User: How can an antibody grip a mostly helical surface where a few hydrophobic side chains sit among many charged and polar ones? The target is an anti-sigma factor from Chitinophagaceae, possibly just one domain, and the binder is an Fv.

Target: MYNYTPEDLLRFLYHEMNVEDARSLESELSRDWSLREKLAVLKSAQERLNGAMESPRTEVVLNILKYAAATSAQNA

Starting design: VH: EVQLLESGGGLVQPGGSLRLSCAASGISFFSRDWMYWVRQAPGKGLEWIGSIVDLAVTETYYADSAKGRFTISRDNSKNTLYLQMNSLRAEDTAVYYCARGTKDDVAKLDLWGQGTLVTVSS VL: DIQMTQSPSSLSASVGDRVTITCQASESIASATLAWYQQKPGKAPKLLIYRASNLQSGVPSRFSGSGSGTDFTLTISSLQPEDFATYYCQQLSFYLDLVLTFGGGTKVEIK

Predicted structure:
Amino acid sequence: MYNYTPEDLLRFLYHEMNVEDARSLESELSRDWSLREKLAVLKSAQERLNGAMESPRTEVVLNILKYAAATSAQNA
Amino acid sequence: EVQLLESGGGLVQPGGSLRLSCAASGISFFSRDWMYWVRQAPGKGLEWIGSIVDLAVTETYYADSAKGRFTISRDNSKNTLYLQMNSLRAEDTAVYYCARGTKDDVAKLDLWGQGTLVTVSS
Amino acid sequence: DIQMTQSPSSLSASVGDRVTITCQASESIASATLAWYQQKPGKAPKLLIYRASNLQSGVPSRFSGSGSGTDFTLTISSLQPEDFATYYCQQLSFYLDLVLTFGGGTKVEIK
């Protein structure tokens, strides 16, 4: 069983993953519905950020998500 | 036994509209299965038209030839997939197939309907 | 978009011949999304091979698939009269548009 991090999925979505790793991820995406759902959540976030930032990089998106998670934990 | 059956094909004039149906039977329509519309013009190869997929939300994807004119929808309570075709052109003349990729291998189209013929002609 | 080019577009062969059909992608694709279909006149396509090399249940063992990257092959080890059909490769891309692409087809005729 492969464990892909949100960083891995974002690198895929932003075309920052090397070819071999991207093909391996696509192999798992084809057979793993829960991984596909995780990718879809991140793709939705990517689309919102692309509208605001014009092509943000994976590192920037990860920092935004980390900040959002930390802010939510403080408010809980 | 799971089966797919397309219907709604026929003769239509250019600029017209037509709605195709793809009824699933045998067992409940799997909510995470991916469904595809694929067409084949007379004497030509297979052409992907679009997909409807259940991810976090239901999403649809279309080939460039279909964007803006065709809409895919699904009614899970009726186990039926639909293809609404508007602004039809002569080049849309084809047999239209629906096909299923299971949630465990969405690129493996292991179930196909028999197809329904759409003819766009004056 | 990824282009899938099949070769040859048609061929004629005798019963018992080894037949090889190729499918070339315009860029590297995941072998796991590569499938082969058989279509006889007036019928819907039928899945033969999935994930590039896995034989679908009920398909005779004379069919096999191989390849990776950009080059994929369908082989019929000993052609039978019922193998007269057109064969298609197909891939699925998970990038932004989730595009499914078929090759142009290879028509196999029995001499």
């Amino acid at each position: 069983m492969y464990n892909y991090t949100p960083e891995d999925l974002l690198r895929f979505l932003y075309h920052e993953m090397n070819v071999e790793d991207a093909r391996s991820l696509e192999s798992e995406l084809s057979r793993d519905w829960s991984l596909r759902e995780k990718l879809a959540v991140l793709k939705s976030a990517q689309e919102r950020l692309n509208g605001a930032m014009e092509s943000p990089r994976t590192e920037v998106v990860l920092n935004i998500l980390k900040y959002a998670a930390a802010t939510s934990a403080q408010n809980a | 036994e799971v089966q797919l059956l397309e219907s709604g094909g026929g003769l239509v004039q250019p600029g017209g509209s037509l709605r195709l149906s793809c009824a699933a039977s045998g067992i409940s329509f799997f909510s995470r299965d991916w469904m595809y519309w694929v067409r084949q013009a007379p004497g030509k190869g297979l052409e992907w038209i679009g997909s409807i997929v259940d991810l976090a939300v239901t999403e649809t994807y279309y080939a460039d030839s279909a964007k803006g004119r065709f809409t895919i929808s699904r009614d899970n309570s009726k186990n039926t997939l639909y293809l609404q075709m508007n602004s039809l052109r002569a080049e849309d003349t084809a047999v239209y197939y629906c096909a299923r990729g299971t949630k465990d291998d969405v690129a493996k189209l292991d179930l196909w309907g028999q197809g329904t013929l759409v003819t766009v002609s004056s | 978009d990824i282009q899938m080019t099949q070769s040859p577009s048609s061929l004629s062969a005798s019963v018992g011949d080894r037949v090889t059909i190729t499918c070339q992608a315009s860029e590297s694709i995941a072998s796991a999304t590569l499938a082969w279909y058989q279509q006889k006149p007036g019928k819907a396509p039928k899945l033969l091979i999935y994930r590039a090399s896995n034989l679908q249940s009920g398909v005779p063992s004379r069919f096999s698939g191989s390849g990776s990257g950009t080059d994929f092959t369908l082989t019929i080890s000993s052609l039978q009269p019922e193998d007269f059909a057109t064969y298609y490769c197909q891939q699925l891309s998970f990038y932004l548009d989730l595009v499914l692409t078929f090759g142009g087809g290879t028509k196999v005729e029995i001499k």

Model: It has to cover the nonpolar patches while finding partners for the polar groups it buries. All structures and binding changes here are computed rather than measured. H: and L: mark the binder's heavy and light chains, each numbered sequentially; target residues have no prefix.

User: H:Arg32 in CDR-H1 rests on Trp33 and forms a salt bridge with Glu37, while L:Ser28 in CDR-L1 grazes Val19 and Arg23. Do H:R32M and L:S28Y improve affinity?

Model: Yes, predicted affinity improves, and this variant becomes the working design. The methionine keeps Trp33 but gives up the salt bridge. The tyrosine covers Val19 and Arg23, and its backbone hydrogen-bonds to Arg23. That added coverage may outweigh the lost charge pair, though neither edit is tested alone.

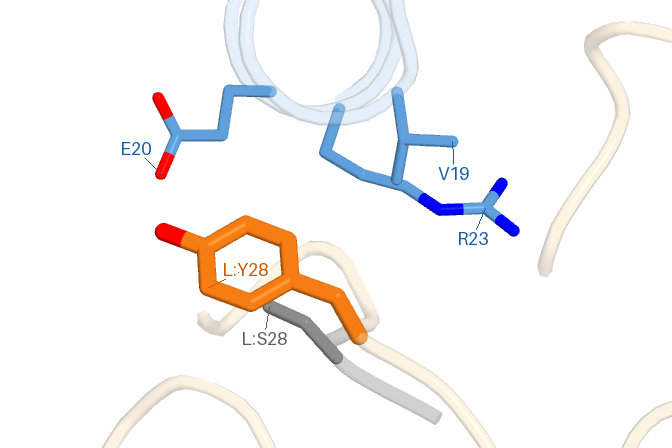
L:S28Y is shown with the old side chain gray, the new one orange, and target Val19, Glu20 and Arg23 blue. Throughout, dashed lines are the polar contacts of just the one model drawn; the description keeps to bonds found in a majority of the models.

User: H:Trp34 in CDR-H1 brushes Arg36. L:Tyr95 in CDR-L3 nestles among Phe12, His15, Met17, Ala22 and Glu26, hydrogen-bonding to the backbone from His15 to Met17. Is H:W34L with L:Y95N harmful or helpful?

Model: Harmful, the predictions suggest, so both are dropped. The leucine makes no lasting contact, and the asparagine only bonds to His15, probably being too short to replace the ring.

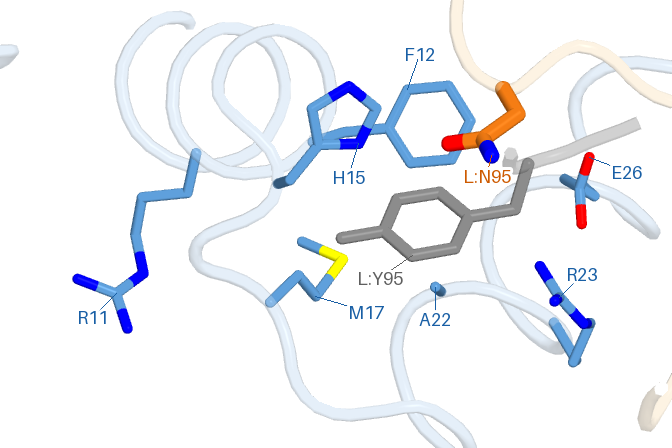
L:Y95N is shown near target Phe12, His15, Met17 and Glu26.

User: L:Ser31 in CDR-L1 skims Ser27, and L:Leu92 in CDR-L3 has no consistent target contact. Is L:S31K with L:L92A favourable for binding?

Model: No, it is predicted to be strongly unfavourable, and no reliable pose emerges. The old contacts do not explain why.

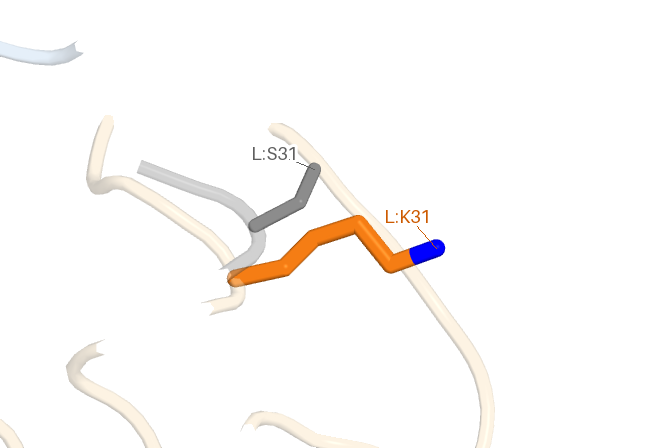
The binder edit L:S31K is shown close up.

User: H:Leu55 in CDR-H2 lies against Arg36 and Leu39. H:Val106 in CDR-H3 meets Ser30 through packing and a backbone-to-backbone hydrogen bond. Do H:L55I and H:V106A raise affinity?

Model: No, computed affinity drops sharply, leaving the pose uncertain. Isoleucine branches nearer the backbone and alanine offers less surface, so either could spoil the fit.

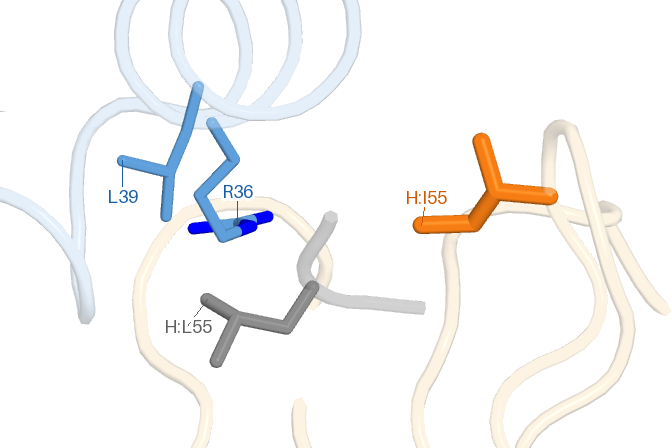
H:L55I is shown beside target Arg36 and Leu39.

User: H:Asp105 in CDR-H3 lightly touches Ser30 and Arg31, while L:Tyr95 holds the His15 loop. Would H:D105L with L:Y95I hurt or help?

Model: It hurts badly in the model, which cannot place the binder confidently. Isoleucine lacks tyrosine's ring and hydroxyl, a plausible cause, but losing the aspartate may also matter.

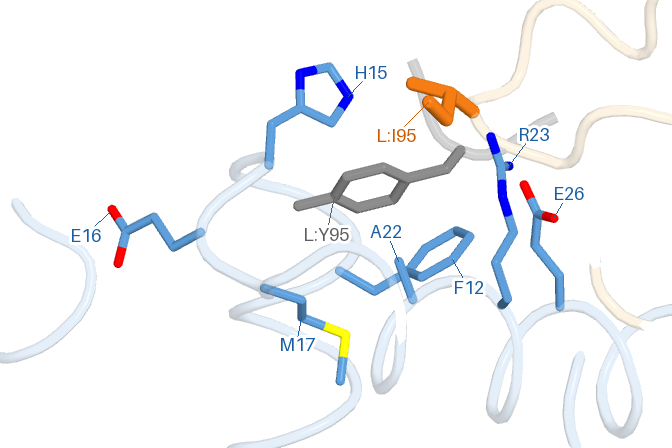
L:Y95I is shown near target Phe12, His15, Glu16 and Met17.

User: L:Ala32 in CDR-L1 sits against Ser27, and L:Leu96 in CDR-L3 against His15. Are L:A32G and L:L96W a favourable change?

Model: Yes, favourable by prediction, and both join the working design. The glycine backbone hydrogen-bonds to Ser27, and the tryptophan lies on His15. Elsewhere, H:Glu59 gains a salt bridge with Lys43. Removing a methyl may let CDR-L1 settle closer, while the indole offers histidine a broader face; their shares cannot be separated.

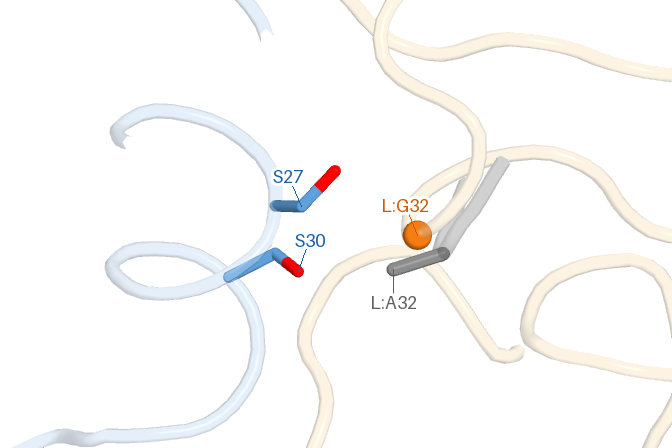
L:A32G is shown beside target Ser27 and Ser30.

User: L:Ile29 in CDR-L1 just reaches Arg23, and L:Tyr95 still engages Phe12, Ala22 and the His15 loop. Does L:I29V with L:Y95N improve affinity?

Model: No, predicted affinity falls steeply. The valine still grazes Arg23, but the asparagine retains only a backbone bond to Glu26. Losing the tyrosine's network again looks the likelier cause.

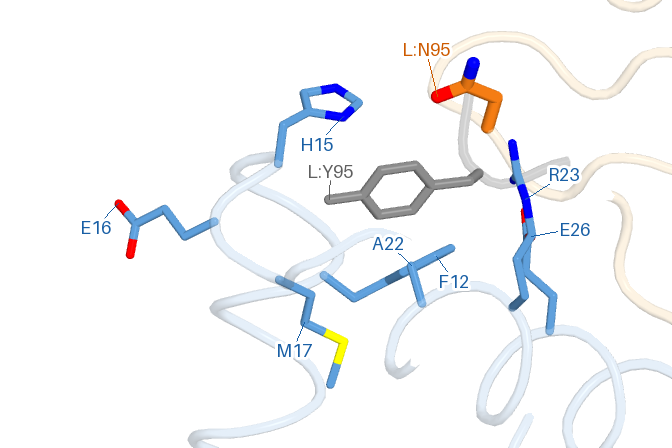
L:Y95N is shown near target Phe12, His15, Ala22 and Glu26.

User: H:Ala56 in CDR-H2 rests on Ala40, and H:Val106 on Ser30. Is H:A56I with H:V106S harmful or helpful?

Model: Very harmful, going by the predictions. The isoleucine reaches Val41 as well as Ala40, while the serine keeps the backbone bond to Ser30 but loses the packing. Both variants that shrink H:Val106 fare badly, suggesting its nonpolar bulk matters, although each carries another edit.

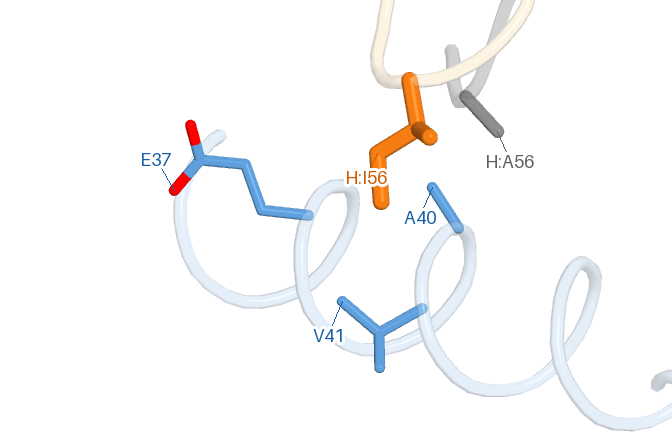
H:A56I is shown beside target Glu37, Ala40 and Val41.

User: H:Ala56 still contacts Ala40, and L:Thr33 in CDR-L1 skims Glu26, Ser27 and Ser30. Is H:A56D with L:T33N favourable?

Model: It is about neutral in the model, so the working design stands. The aspartate makes no stable contact, and the asparagine gains a hydrogen bond to Ser30 as L:Arg51 loses its own. Gains and losses may cancel.

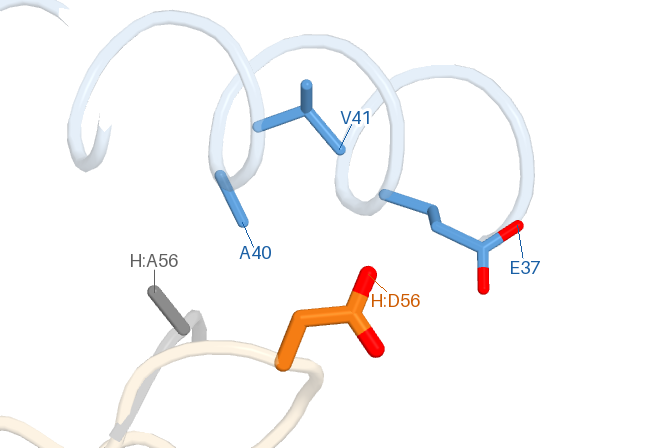
H:A56D is shown beside target Glu37, Ala40 and Val41.

User: L:Tyr28 now covers Glu20 and Arg23, while L:Tyr95 holds the His15 loop. Do L:Y28N and L:Y95D strengthen binding?

Model: No, modelled affinity drops greatly. The asparagine touches Val19 and keeps its backbone bond to Arg23. The aspartate contacts Phe12 and His15 and forms a salt bridge with Arg23, but the bonds to the loop's backbone vanish. A new charge pair apparently cannot replace two rings.

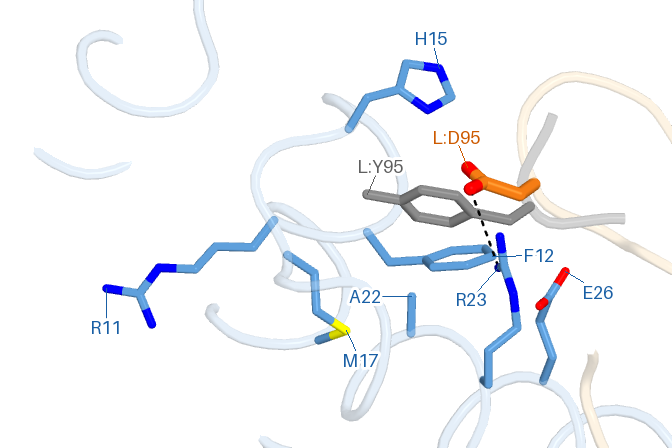
L:Y95D is shown near target Phe12, His15, Arg23 and Glu26.

User: H:Glu59 in CDR-H2 pairs with Lys43, and L:Trp96 leans on His15. Does H:E59D with L:W96Q hurt or help?

Model: It is predicted to hurt. Neither new residue holds a target contact, and L:Tyr95 loses hydrogen bonds to His15 and Glu16. Aspartate may be too short to reach the lysine, and tryptophan may help position its neighbour.

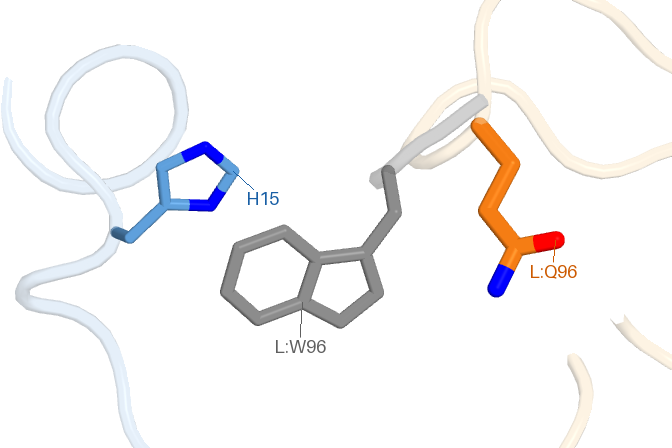
L:W96Q is shown beside target His15.

User: H:Asp105 grazes Ser30 and Arg31. L:Phe94 in CDR-L3 presses against Phe12, Glu26 and Leu29, with a backbone bond to Glu26. Is H:D105R with L:F94V favourable?

Model: No, the computed effect is highly unfavourable, with no dependable pose. Valine may underfill the hydrophobic patch, and the arginine could repel Arg31.

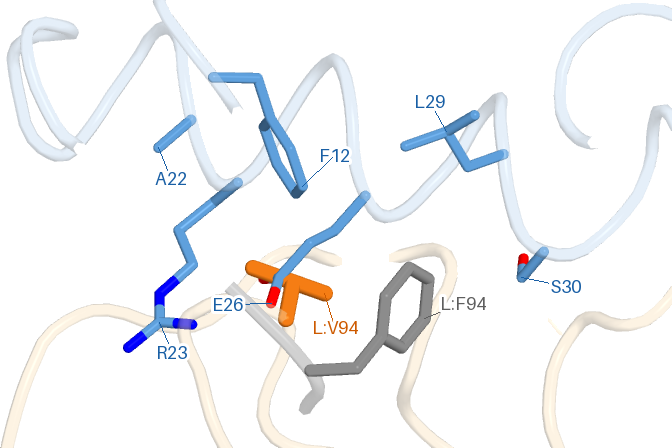
L:F94V is shown near target Phe12, Glu26 and Leu29.

User: L:Glu27 in CDR-L1 forms a salt bridge with Arg23, and L:Tyr28 lies across Glu20 and Arg23. Do L:E27P and L:Y28G improve affinity?

Model: No, expected affinity drops. The proline scarcely reaches Arg23, and the glycine keeps only the backbone bond. The loss of charge pairing and ring packing probably accounts for it.

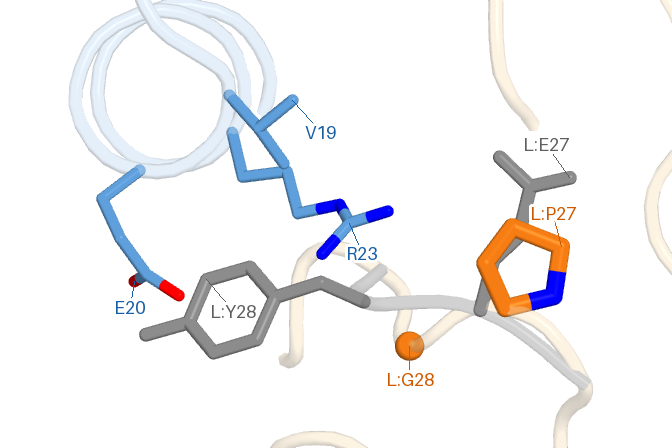
L:Y28G and L:E27P are shown beside target Val19, Glu20 and Arg23.

User: L:Ile29 brushes Arg23, while L:Phe94 covers Phe12, Glu26 and Leu29. Is L:I29Y with L:F94K harmful or helpful?

Model: Severely harmful, by prediction, and the binder finds no clear placement. Lysine would bring charge to a largely nonpolar patch, and the bulkier tyrosine might distort CDR-L1.

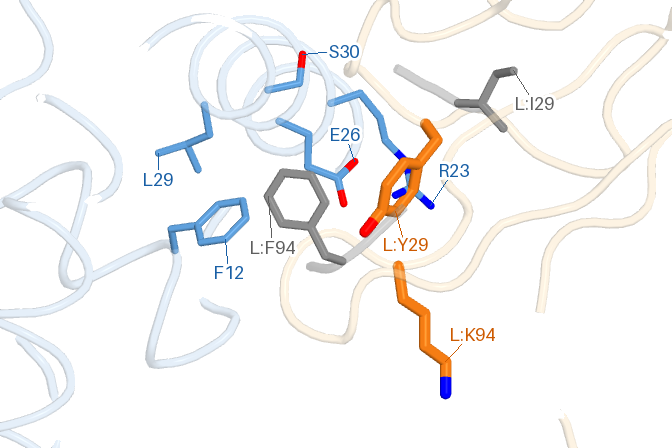
L:F94K and L:I29Y are shown near target Phe12, Arg23, Glu26 and Leu29.

User: H:Asp105 skims Ser30 and Arg31, and L:Ala30 in CDR-L1 fits against Arg23, Glu26 and Ser27. Would H:D105P with L:A30S favour binding?

Model: No, predicted binding is much worse, and the pose is unresolved. Proline could bend CDR-H3 away from Ser30, or the serine could bury an unpartnered hydroxyl.

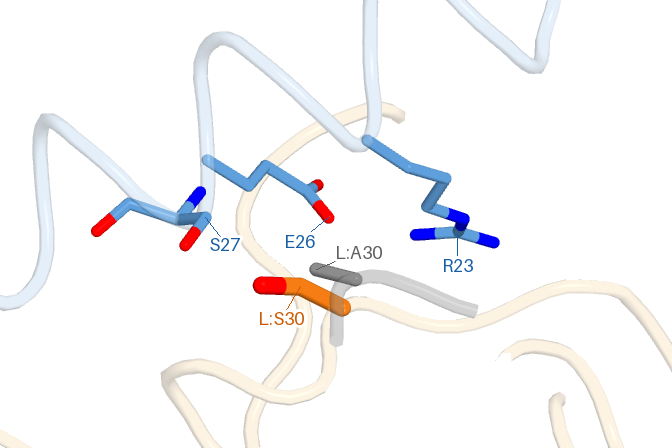
L:A30S is shown beside target Arg23, Glu26 and Ser27.

User: L:Glu27 pairs with Arg23, and the L:Gly32 backbone bonds to Ser27. Do L:E27L and L:G32R raise affinity?

Model: No, computed affinity falls a long way, without a trustworthy pose. Leucine cannot form the salt bridge, and arginine probably crowds a close approach to the helix.

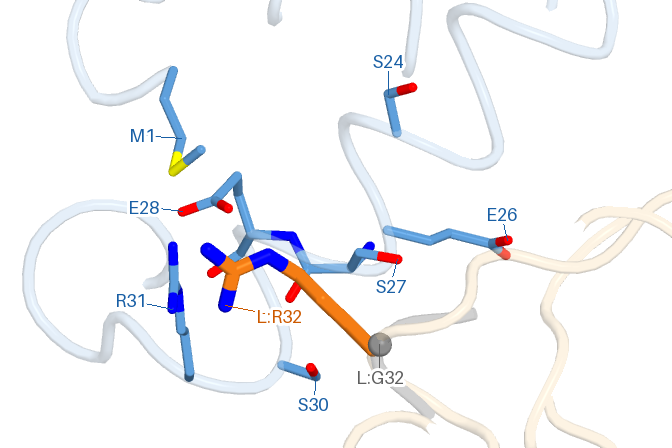
L:G32R is shown near target Ser27, Glu28, Ser30 and Arg31.

User: Which design comes out best, and what does this target want?

Model: The working design carrying H:R32M, L:S28Y, L:A32G and L:L96W is predicted to bind far better than the start, with a confidently modelled interface.

Final design: VH: EVQLLESGGGLVQPGGSLRLSCAASGISFFSMDWMYWVRQAPGKGLEWIGSIVDLAVTETYYADSAKGRFTISRDNSKNTLYLQMNSLRAEDTAVYYCARGTKDDVAKLDLWGQGTLVTVSS VL: DIQMTQSPSSLSASVGDRVTITCQASEYIASGTLAWYQQKPGKAPKLLIYRASNLQSGVPSRFSGSGSGTDFTLTISSLQPEDFATYYCQQLSFYWDLVLTFGGGTKVEIK

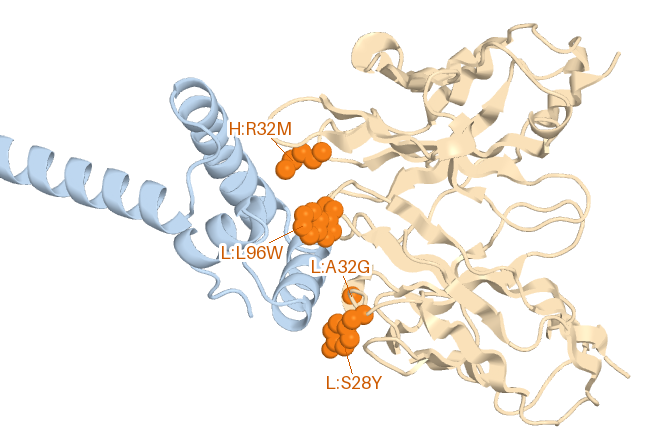
The whole final complex is shown with the target pale blue, the binder pale orange and the changed side chains as orange spheres.

Because the edits come in pairs, preferences at single positions are inferences. The predictions favour an aromatic CDR-L3: L:Phe94 against Phe12 and Leu29, L:Tyr95 bonding to the backbone of the His15 loop, and L:Trp96 on His15. In CDR-L1, they favour acidic L:Glu27 and aromatic L:Tyr28 around Arg23, with small residues, L:Ala30 and L:Gly32, next to Ser27.

On the heavy chain, they favour nonpolar H:Met32, H:Leu55 and H:Val106 against Trp33, Arg36 and Ser30 respectively, and the reach of H:Glu59 toward Lys43. They argue against trading the interface rings for smaller or charged side chains, crowding Ser27, or shrinking H:Val106. Even lightly contacting positions deserve caution, since every variant that replaces H:Asp105 or L:Ile29 is predicted to bind far worse.